# Mutations in a minibinder against a DUF1842 domain-containing protein

Target, a DUF1842 domain-containing protein: MLKTVHIEAPAHNGLFAVQMDIGVNQPGAPVLHISLSVCPDTRQLTGTGQLLANTRSHSFGITYLKGYCFSMPVTAAVEFPNVLIIMGVPYLAPRFSNAVPQPNMEIFLELDNAWKSGFCTYKYESDCAWYTVARVPAGFMEPRMLASVV

Starting minibinder: MKITYKELRKIAEEYVDDPDKLLDVLAELWDKISFQMAVEVYEVLYDNAGDIEALIEYLKEKE

Backbone model:
């Protein structure tokens, strides 16, 4: 049985930046902002994330992100050929302990060939409980939308 | 409940001739696959050009 592989020119070569807003722009809905440095040659990424929830009841710190990216050969049937699997740990020094900070976020991100938009499922820890945000849009929000929330 | 390496191997065997379908199934199961297992699976598949038999052999070694 032949496997079909369709190879197109890569959308990005070498190290590049990805900055996205993940979520829906509705009152009370969480929005996750990520800023990543992606190296496709090594399939590694690092960056930061910040969960921008409804701020009346909780503030979220910056999360350090580290993960992997995998780019599938693009075919006519593949809408999101770029898969990113990311883990987040809190960006806070231990106050009274030598304990290593534990992961507080996991992100599964599917992006189009141009790395501009897609869908994301992520989970995060808040107040000793884990919450899942399932398959929400991922893309670039214009800065005026973020400022208008203020 | 997370999927074990043995359970994932059986899923991979079910789709051994259909790598595109296996990738769809893996995306649907992401919440049930541990972070480390997900990275291992995608790395093996992508390092071997989607060769599901290579993934199956990897999972046998891990289980």
């Amino acid at each position: 049985m032949l496997k079909t592989v369709h190879i197109e020119a890569p959308a990005h070569n070498g190290l590049f930046a990805v900055q996205m807003d993940i979520g829906v722009n509705q009152p009370g809905a969480p929005v996750l902002h990520i800023s990543l440095s992606v190296c496709p040659d090594t399939r590694q990424l690092t960056g930061t994330g910040q969960l921008l929830a409804n701020t009346r009841s909780h503030s979220f710190g910056i999360t350090y992100l580290k993960g992997y990216c995998f780019s599938m050969p693009v075919t006519a049937a593949v809408e999101f050929p770029n898969v990113l699997i990311i883990m987040g740990v809190p960006y806070l020094a231990p106050r009274f302990s030598n304990a290593v900070p534990q992961p507080n976020m996991e992100i599964f991100l599917e992006l189009d060939n141009a790395w501009k938009s897609g869908f994301c499922t992520y989970k995060y820890e808040s107040d000793c409980a884990w919450y899942t945000v399932a398959r929400v849009p991922a893309g670039f929000m214009e800065p005026r939308m973020l400022a208008s929330v203020v | 409940m997370k999927i074990t390496y043995k359970e994932l191997r059986k899923i991979a065997e079910e789709y051994v001739d259909d790598p595109d379908k296996l990738l769809d199934v893996l995306a649907e199961l992401w919440d049930k696959i541990s972070f480390q297992m997900a990275v291992e699976v995608y790395e093996v598949l992508y390092d071997n050009a989607g060769d599901i038999e290579a993934l199956i052999e990897y999972l046998k070694e891990k289980e």

All structures and binding effects described here come from computation, not from measurement.

## Asp31Val

In the starting design, which serves as the initial reference, Asp31 on binder helix 2 forms a salt bridge with target Lys123. The Asp31Val mutant is set against this reference, and its predicted binding is superior.

Val31 only grazes target Thr121, Lys123 and Thr132, while binder Asp20, Val39 and Tyr42 gain contacts with target Thr75, Ile85 and Met72, respectively. The salt bridge may not have repaid the cost of partly withdrawing a carboxylate from water. This mutant becomes the reference.

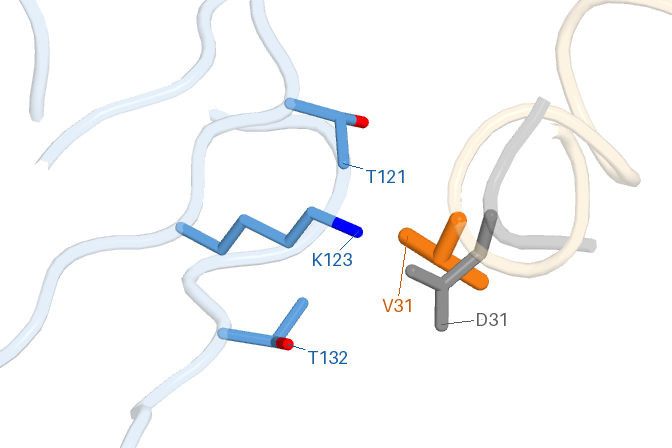
Asp31Val, with the old side chain in gray, the new one in orange, and target Thr121, Lys123 and Thr132 in blue. In every panel, a dashed line is a polar contact in that particular model; the text follows the consensus of the predictions, so the two can differ.

## Asp20Ala and Glu43Asp

Binder Asp20, on helix 2, hydrogen-bonds to target Thr75 and touches Val78. Binder Glu43, on helix 3, pairs with target Arg43 and lies against Phe70. In silico, Asp20Ala with Glu43Asp should not appreciably alter affinity.

Ala20 meets target Ala77 instead, and the shorter Asp43 keeps target Phe70 but loses the salt bridge. Neither polar link therefore seems essential. The reference is retained.

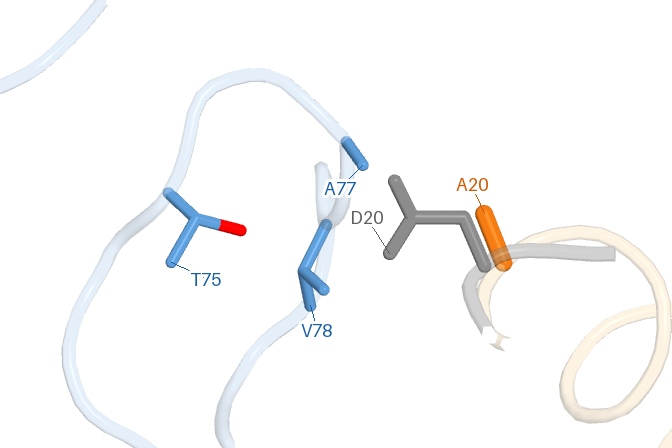
Asp20Ala with target Thr75, Ala77 and Val78.

## Asp20Val and Asn48Ile

Binder Asp20 contacts target Thr75 and Val78, whereas Asn48, in a binder loop, has no steady partner on the target. Together, Asp20Val and Asn48Ile are predicted to weaken the interaction.

Val20 touches target Ala77, as alanine did, and Ile48 makes no lasting contact. A β-branched residue in a helix or an unpartnered hydrophobic residue in a loop could be responsible, but the contacts do not decide between them. Neither mutation is kept.

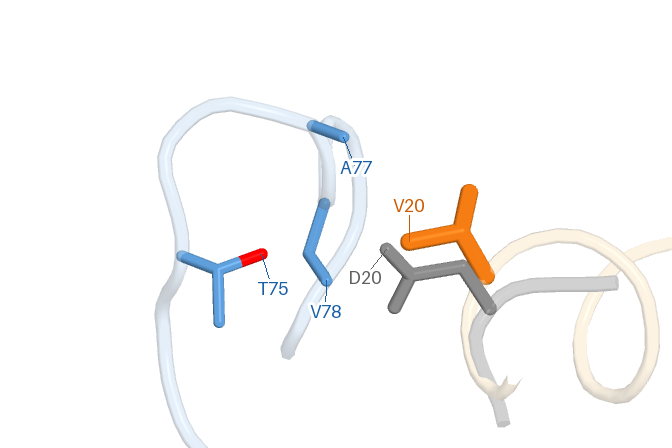
Asp20Val with target Thr75, Ala77 and Val78.

## Ala38Pro and Asp47Glu

On binder helix 3, Ala38 rests on target Ile85 and Asp47 forms a salt bridge with target Arg43. Incorporating Ala38Pro and Asp47Glu is expected to reduce affinity sharply.

The mutant cannot be placed reliably on the target and is dropped. Glutamate preserves the charge, whereas proline interrupts helical hydrogen bonding, so Pro38 is the likelier cause, although its effect is not isolated.

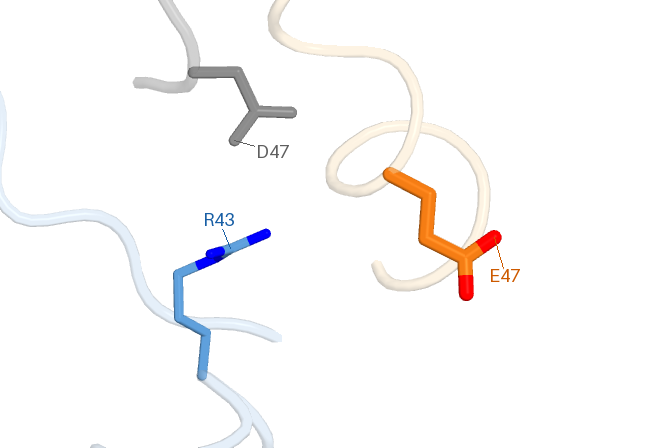
Asp47Glu with target Arg43, overlaid on the reference pose.

## Tyr42Lys and Asn48Gln

Tyr42, on binder helix 3, contacts target Phe70, Met72, Val83, Ile85 and Phe108, while binder Asn48 has no steady partner. Bearing Tyr42Lys and Asn48Gln, the binder is predicted to bind far less strongly.

No dependable binding geometry emerges. The probable reason is that lysine removes an aromatic ring from a hydrophobic patch and offers a charge in its place. The reference stands.

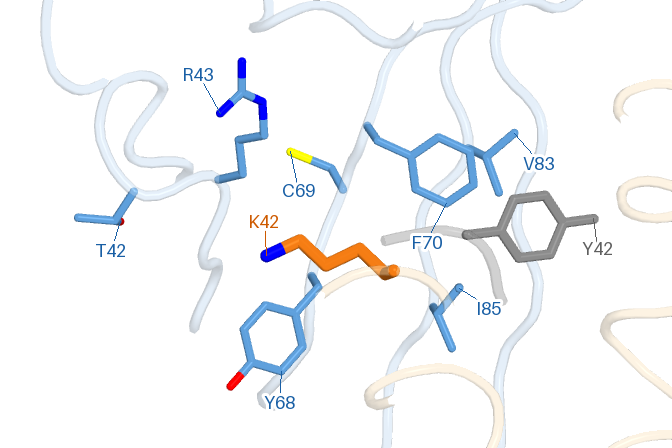
Tyr42Lys with target Thr42, Arg43, Tyr68, Cys69, Phe70, Val83 and Ile85.

## Ala27Leu and Val39Leu

Ala27, on binder helix 2, sits against target Phe108, and binder Val39, on helix 3, touches target Tyr68 and Ile85. The modelled interaction between the target and the Ala27Leu/Val39Leu mutant suffers greatly.

The binder shifts. Leu27 meets target Met72 and Val83, Leu39 keeps only target Tyr68, and binder Trp30 leaves target Glu106 and Ile107 while gaining Ile85. Extra bulk at one or both sites probably prevents the original seating, and the pair is discarded.

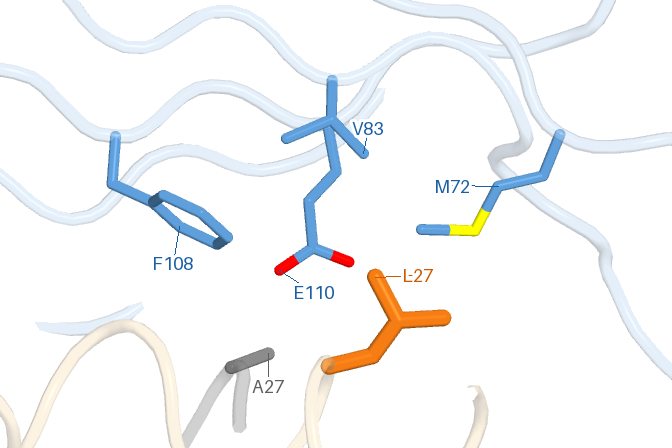
Ala27Leu with target Met72, Val83, Phe108 and Glu110.

## Ala38Ser

The methyl group of binder Ala38 lies against target Ile85. Set against the reference, the Ala38Ser mutant is computed to bind far more poorly.

Its position on the target is uncertain, leaving no contacts to explain the size of the loss. Serine is more polar than alanine and less favorable in a helix, which may matter in this particular sequence. The reference keeps alanine.

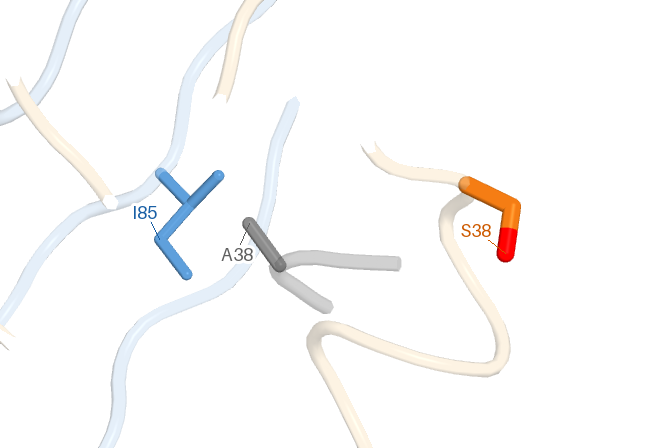
Ala38Ser with target Ile85, overlaid on the reference pose.

## Phe35Glu and Glu43Lys

Phe35, on binder helix 3, covers target strand residues Ile85, Ile86 and Met87, and binder Glu43 contacts target Arg43 and Phe70. In silico, Phe35Glu with Glu43Lys should lower affinity severely.

The complex has no well-defined arrangement, and neither mutation is kept. Either could contribute, since Glu35 would bring a charge to a nonpolar surface and Lys43 would face the like charge of target Arg43.

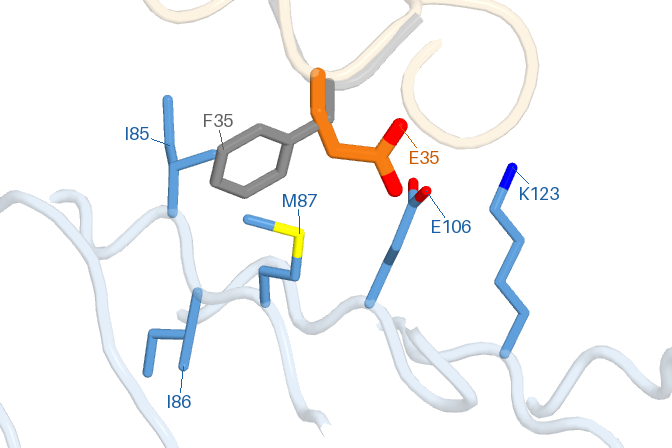
Phe35Glu with target Ile85, Ile86, Met87, Glu106 and Lys123, overlaid on the reference pose.

## Ala49Pro and Ile52Val

Ala49, in a binder loop, just brushes target Pro73, and Ile52, on binder helix 4, makes no steady target contact. The predicted effect of Ala49Pro with Ile52Val is to strengthen the interaction.

Pro49 settles against target Pro73, Val52 stays off the interface, and binder Asp47 loses its salt bridge to target Arg43. Proline may stiffen the loop while adding nonpolar contact, though a contribution from Val52 cannot be excluded. Both mutations enter the reference.

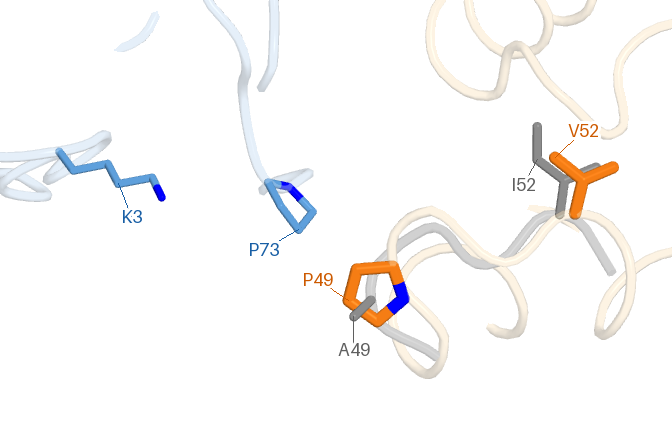
Ala49Pro and Ile52Val with target Lys3 and Pro73.

## Trp30Phe and Phe35Met

Trp30, on binder helix 2, spans target strand residues Glu106 to Phe108 and Thr121 to Lys123, while binder Phe35 covers target Ile85 to Met87. Incorporating Trp30Phe and Phe35Met is expected to leave affinity about the same.

Phe30 gives up target Tyr122 and Lys123, and Met35 keeps its predecessor's partners and adds target Glu106. Both sites appear to accept other large hydrophobic side chains. The reference is unchanged.

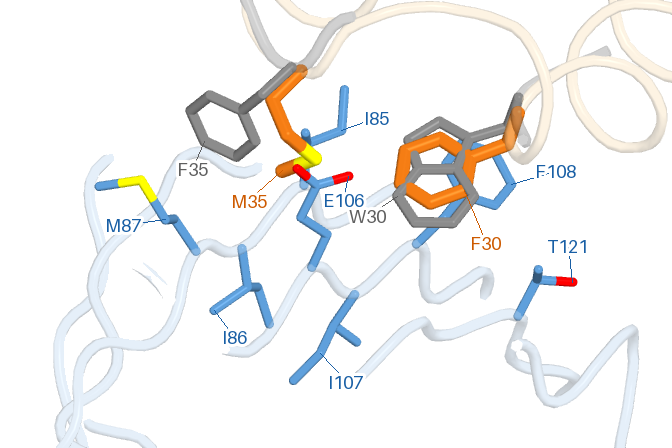
Trp30Phe and Phe35Met with target Ile85 to Met87, Glu106 to Phe108, and Thr121.

## Ala38Phe

Binder Ala38 touches only target Ile85. Bearing Ala38Phe, the binder is modelled to bind with essentially unchanged strength.

Phe38 keeps target Ile85 and reaches Phe108, but binder Tyr42 loses its own contact with that ring. One aromatic contact seems simply to replace another. The mutation is not carried forward.

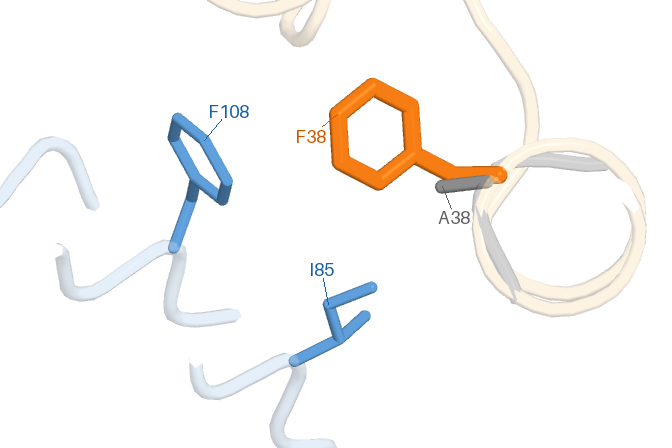
Ala38Phe with target Ile85 and Phe108.

## Val39Tyr and Tyr42Val

Binder Val39 touches target Tyr68 and Ile85, and binder Tyr42, a helical turn away, contacts target Phe70, Val83, Ile85 and Phe108. The computed interaction with the Val39Tyr/Tyr42Val mutant suffers heavily.

No reliable pose is found, and the mutant is set aside. The swap preserves composition, which suggests that the placement of large and small side chains along helix 3 matters.

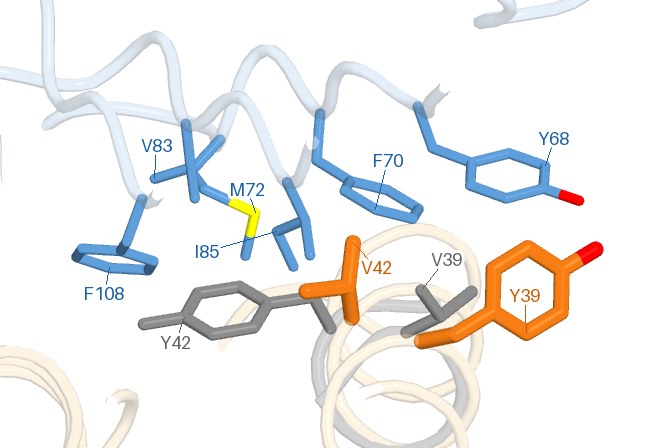
Tyr42Val and Val39Tyr with target Tyr68, Phe70, Met72, Val83, Ile85 and Phe108, overlaid on the reference pose.

## Tyr46Trp

Tyr46, on binder helix 3, lies against target Arg43, Phe70, Ser71 and Met72. When the Tyr46Trp mutant is compared with the reference, its predicted binding is inferior.

Trp46 retains all these partners and adds a hydrogen bond to the backbone of target Ser71, so the contacts do not explain the loss. Tyrosine stays.

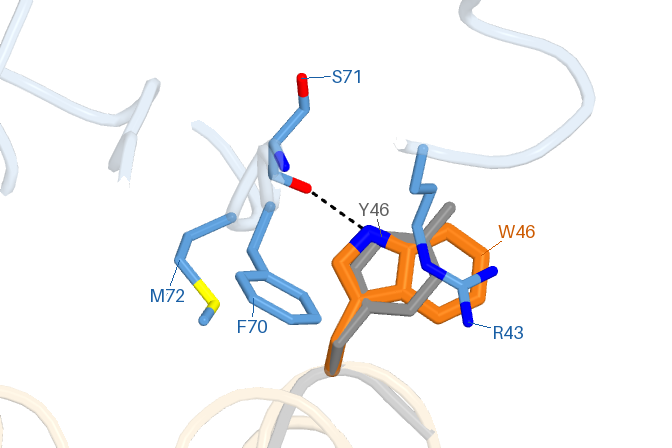
Tyr46Trp with target Arg43, Phe70, Ser71 and Met72.

## Val31Asp

Binder Val31 lightly touches target Thr121, Lys123 and Thr132, and Val31Asp restores the starting residue. In silico, this reversion should lower affinity.

Asp31 only skims target Lys123, without recovering the salt bridge, and binder Asp20 loses target Thr75 and Val78. This supports the inference that a carboxylate is poorly compensated here. The reference keeps valine.

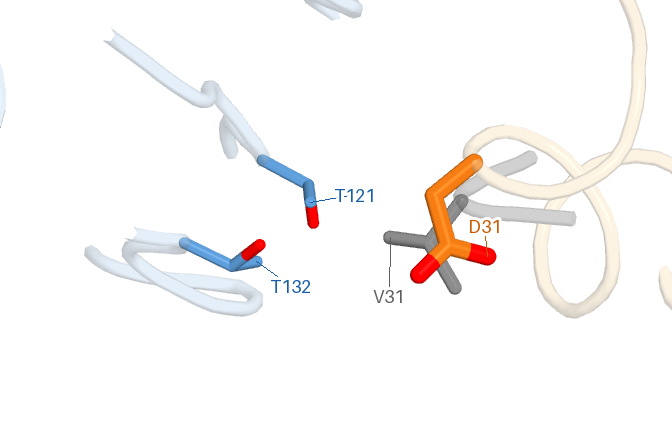
Val31Asp with target Thr121 and Thr132.

## Ala27Glu and Ala38Gly

Binder Ala27 and Ala38 rest on target Phe108 and Ile85, respectively. Together, Ala27Glu and Ala38Gly are predicted to weaken the interaction.

Glu27 keeps target Phe108 and forms a salt bridge with Arg135, but it also approaches the target's negatively charged Glu110. Gly38 hardly reaches target Ile85. Charge repulsion, a more flexible helix or both may outweigh the new ion pair. Neither mutation is kept.

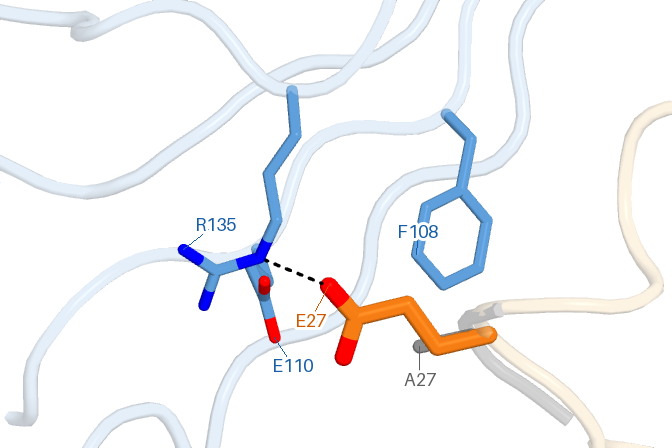
Ala27Glu with target Phe108, Glu110 and Arg135.

## Ala27Phe and Glu43Tyr

Binder Ala27 touches target Phe108, and binder Glu43 engages target Arg43 and Phe70. Incorporating Ala27Phe and Glu43Tyr is expected to reduce affinity.

Phe27 spreads across target Phe108, Glu110, Phe119, Cys120 and Arg135, and Tyr43 keeps both neighbors without the salt bridge. Binder Trp30, however, loses target Glu106, Tyr122 and Lys123, so the ring at position 27 may gain its contacts at the tryptophan's expense. The reference stands.

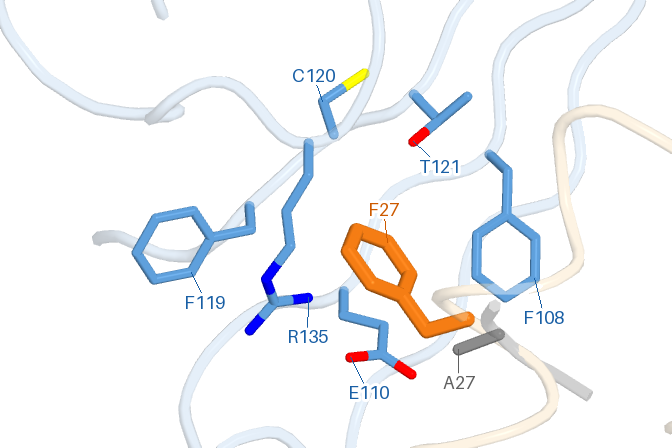
Ala27Phe with target Phe108, Glu110, Phe119, Cys120, Thr121 and Arg135.

## Ala27Val and Leu45Tyr

Binder Ala27 faces target Phe108, and Leu45, on binder helix 3, makes marginal contact with target Met72. The modelled interaction with the Ala27Val/Leu45Tyr mutant suffers badly.

Val27 touches target Phe108 and Glu110, Tyr45 finds no steady partner, and binder Trp30 loses target Lys123. Binder Asp20 also releases target Thr75 and Val78. Crowding by the branched valine may contribute, but these changes do not fully account for so large a loss. The pair is discarded.

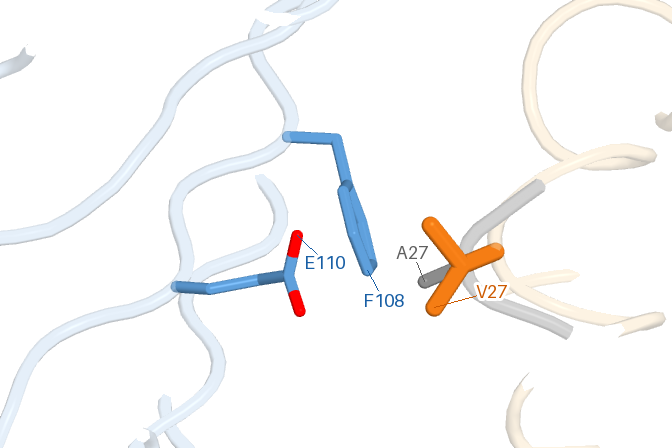
Ala27Val with target Phe108 and Glu110.

## Ala38Ser and Glu43Asn

Binder Ala38 lies on target Ile85, while binder Glu43 forms a salt bridge with target Arg43 and touches Phe70. Bearing Ala38Ser and Glu43Asn, the binder is predicted to bind more strongly.

Asn43 hydrogen-bonds to target Arg43 and keeps Phe70. Ser38 only grazes target Ile85, which binder Val39 no longer touches. A neutral amide may suit a site bordered by both an arginine and an aromatic ring.

Ala38Ser alone was strongly unfavorable in an earlier reference, so its effect appears to depend on context. The contacts do not show whether Asn43 or the intervening Pro49 and Val52 make the difference. Both mutations enter the reference.

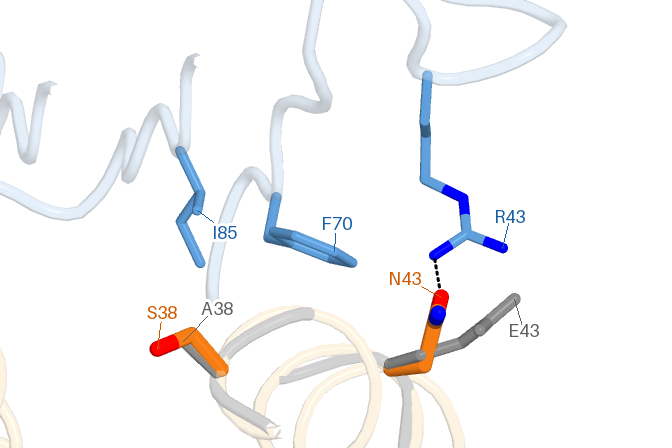
Glu43Asn and Ala38Ser with target Arg43, Phe70 and Ile85.

## Tyr42Val and Asn43Glu

Binder Tyr42 contacts target Phe70, Val83, Ile85 and Phe108, and binder Asn43 hydrogen-bonds to target Arg43 beside Phe70. The computed interaction with the Tyr42Val/Asn43Glu mutant suffers.

Val42 keeps the other hydrophobic partners but falls short of target Phe108, and Glu43 restores the salt bridge. Reduced coverage of the patch, the return of the charge or both may be responsible. Neither mutation is kept.

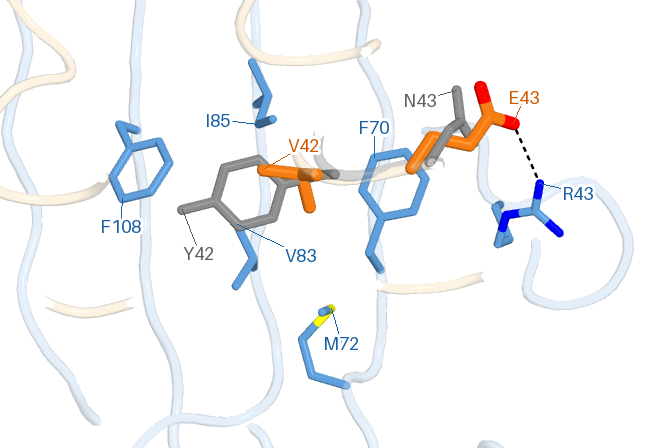
Tyr42Val and Asn43Glu with target Arg43, Phe70, Met72, Val83, Ile85 and Phe108.

## The final design and what the predictions favor

The best design carries Asp31Val, Ala38Ser, Glu43Asn, Ala49Pro and Ile52Val. Its predicted binding is far better than that of the starting design, and its interface is modelled with confidence.

Final minibinder: MKITYKELRKIAEEYVDDPDKLLDVLAELWVKISFQMSVEVYNVLYDNPGDVEALIEYLKEKE

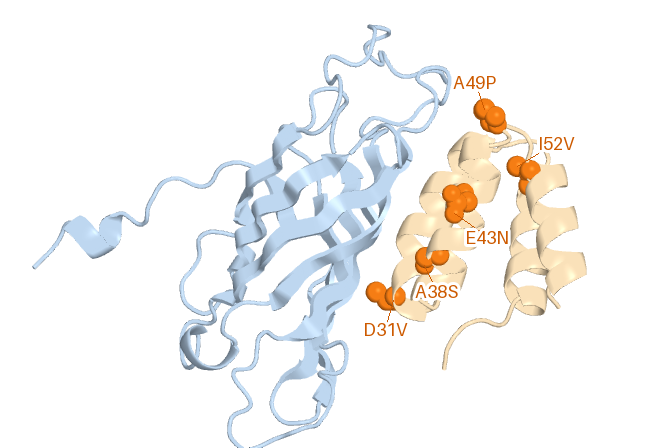
The final complex, with the target in pale blue, the binder in pale orange and the side chains that differ from the start as orange spheres.

The predictions favor a binder that covers the target's strands with large hydrophobic side chains. Binder Trp30 lies over target Glu106 to Phe108 and Thr121 to Lys123, Phe35 over target Ile85 to Met87, Tyr42 over target Phe70, Val83, Ile85 and Phe108, and Tyr46 against target Arg43, Phe70 and Ser71. Phenylalanine at binder position 30 with methionine at 35 is tolerated, whereas tyrosine fares best among the residues tried at 42 and 46.

Around this core, the predictions favor uncharged binder residues: valine over aspartate at 31 and, each as part of a double mutation, asparagine at 43 beside target Arg43 and proline at 49 against target Pro73. Binder position 27 appears best left as alanine and position 39 as valine, although larger residues were tried there only alongside other mutations. Position 38 accepts alanine or phenylalanine, while serine depends on the surrounding sequence.

The predictions argue against charges at binder positions 35 and 42, proline within helix 3 and added bulk at 27. An extra salt bridge or hydrogen bond is not in itself a sign of stronger predicted binding.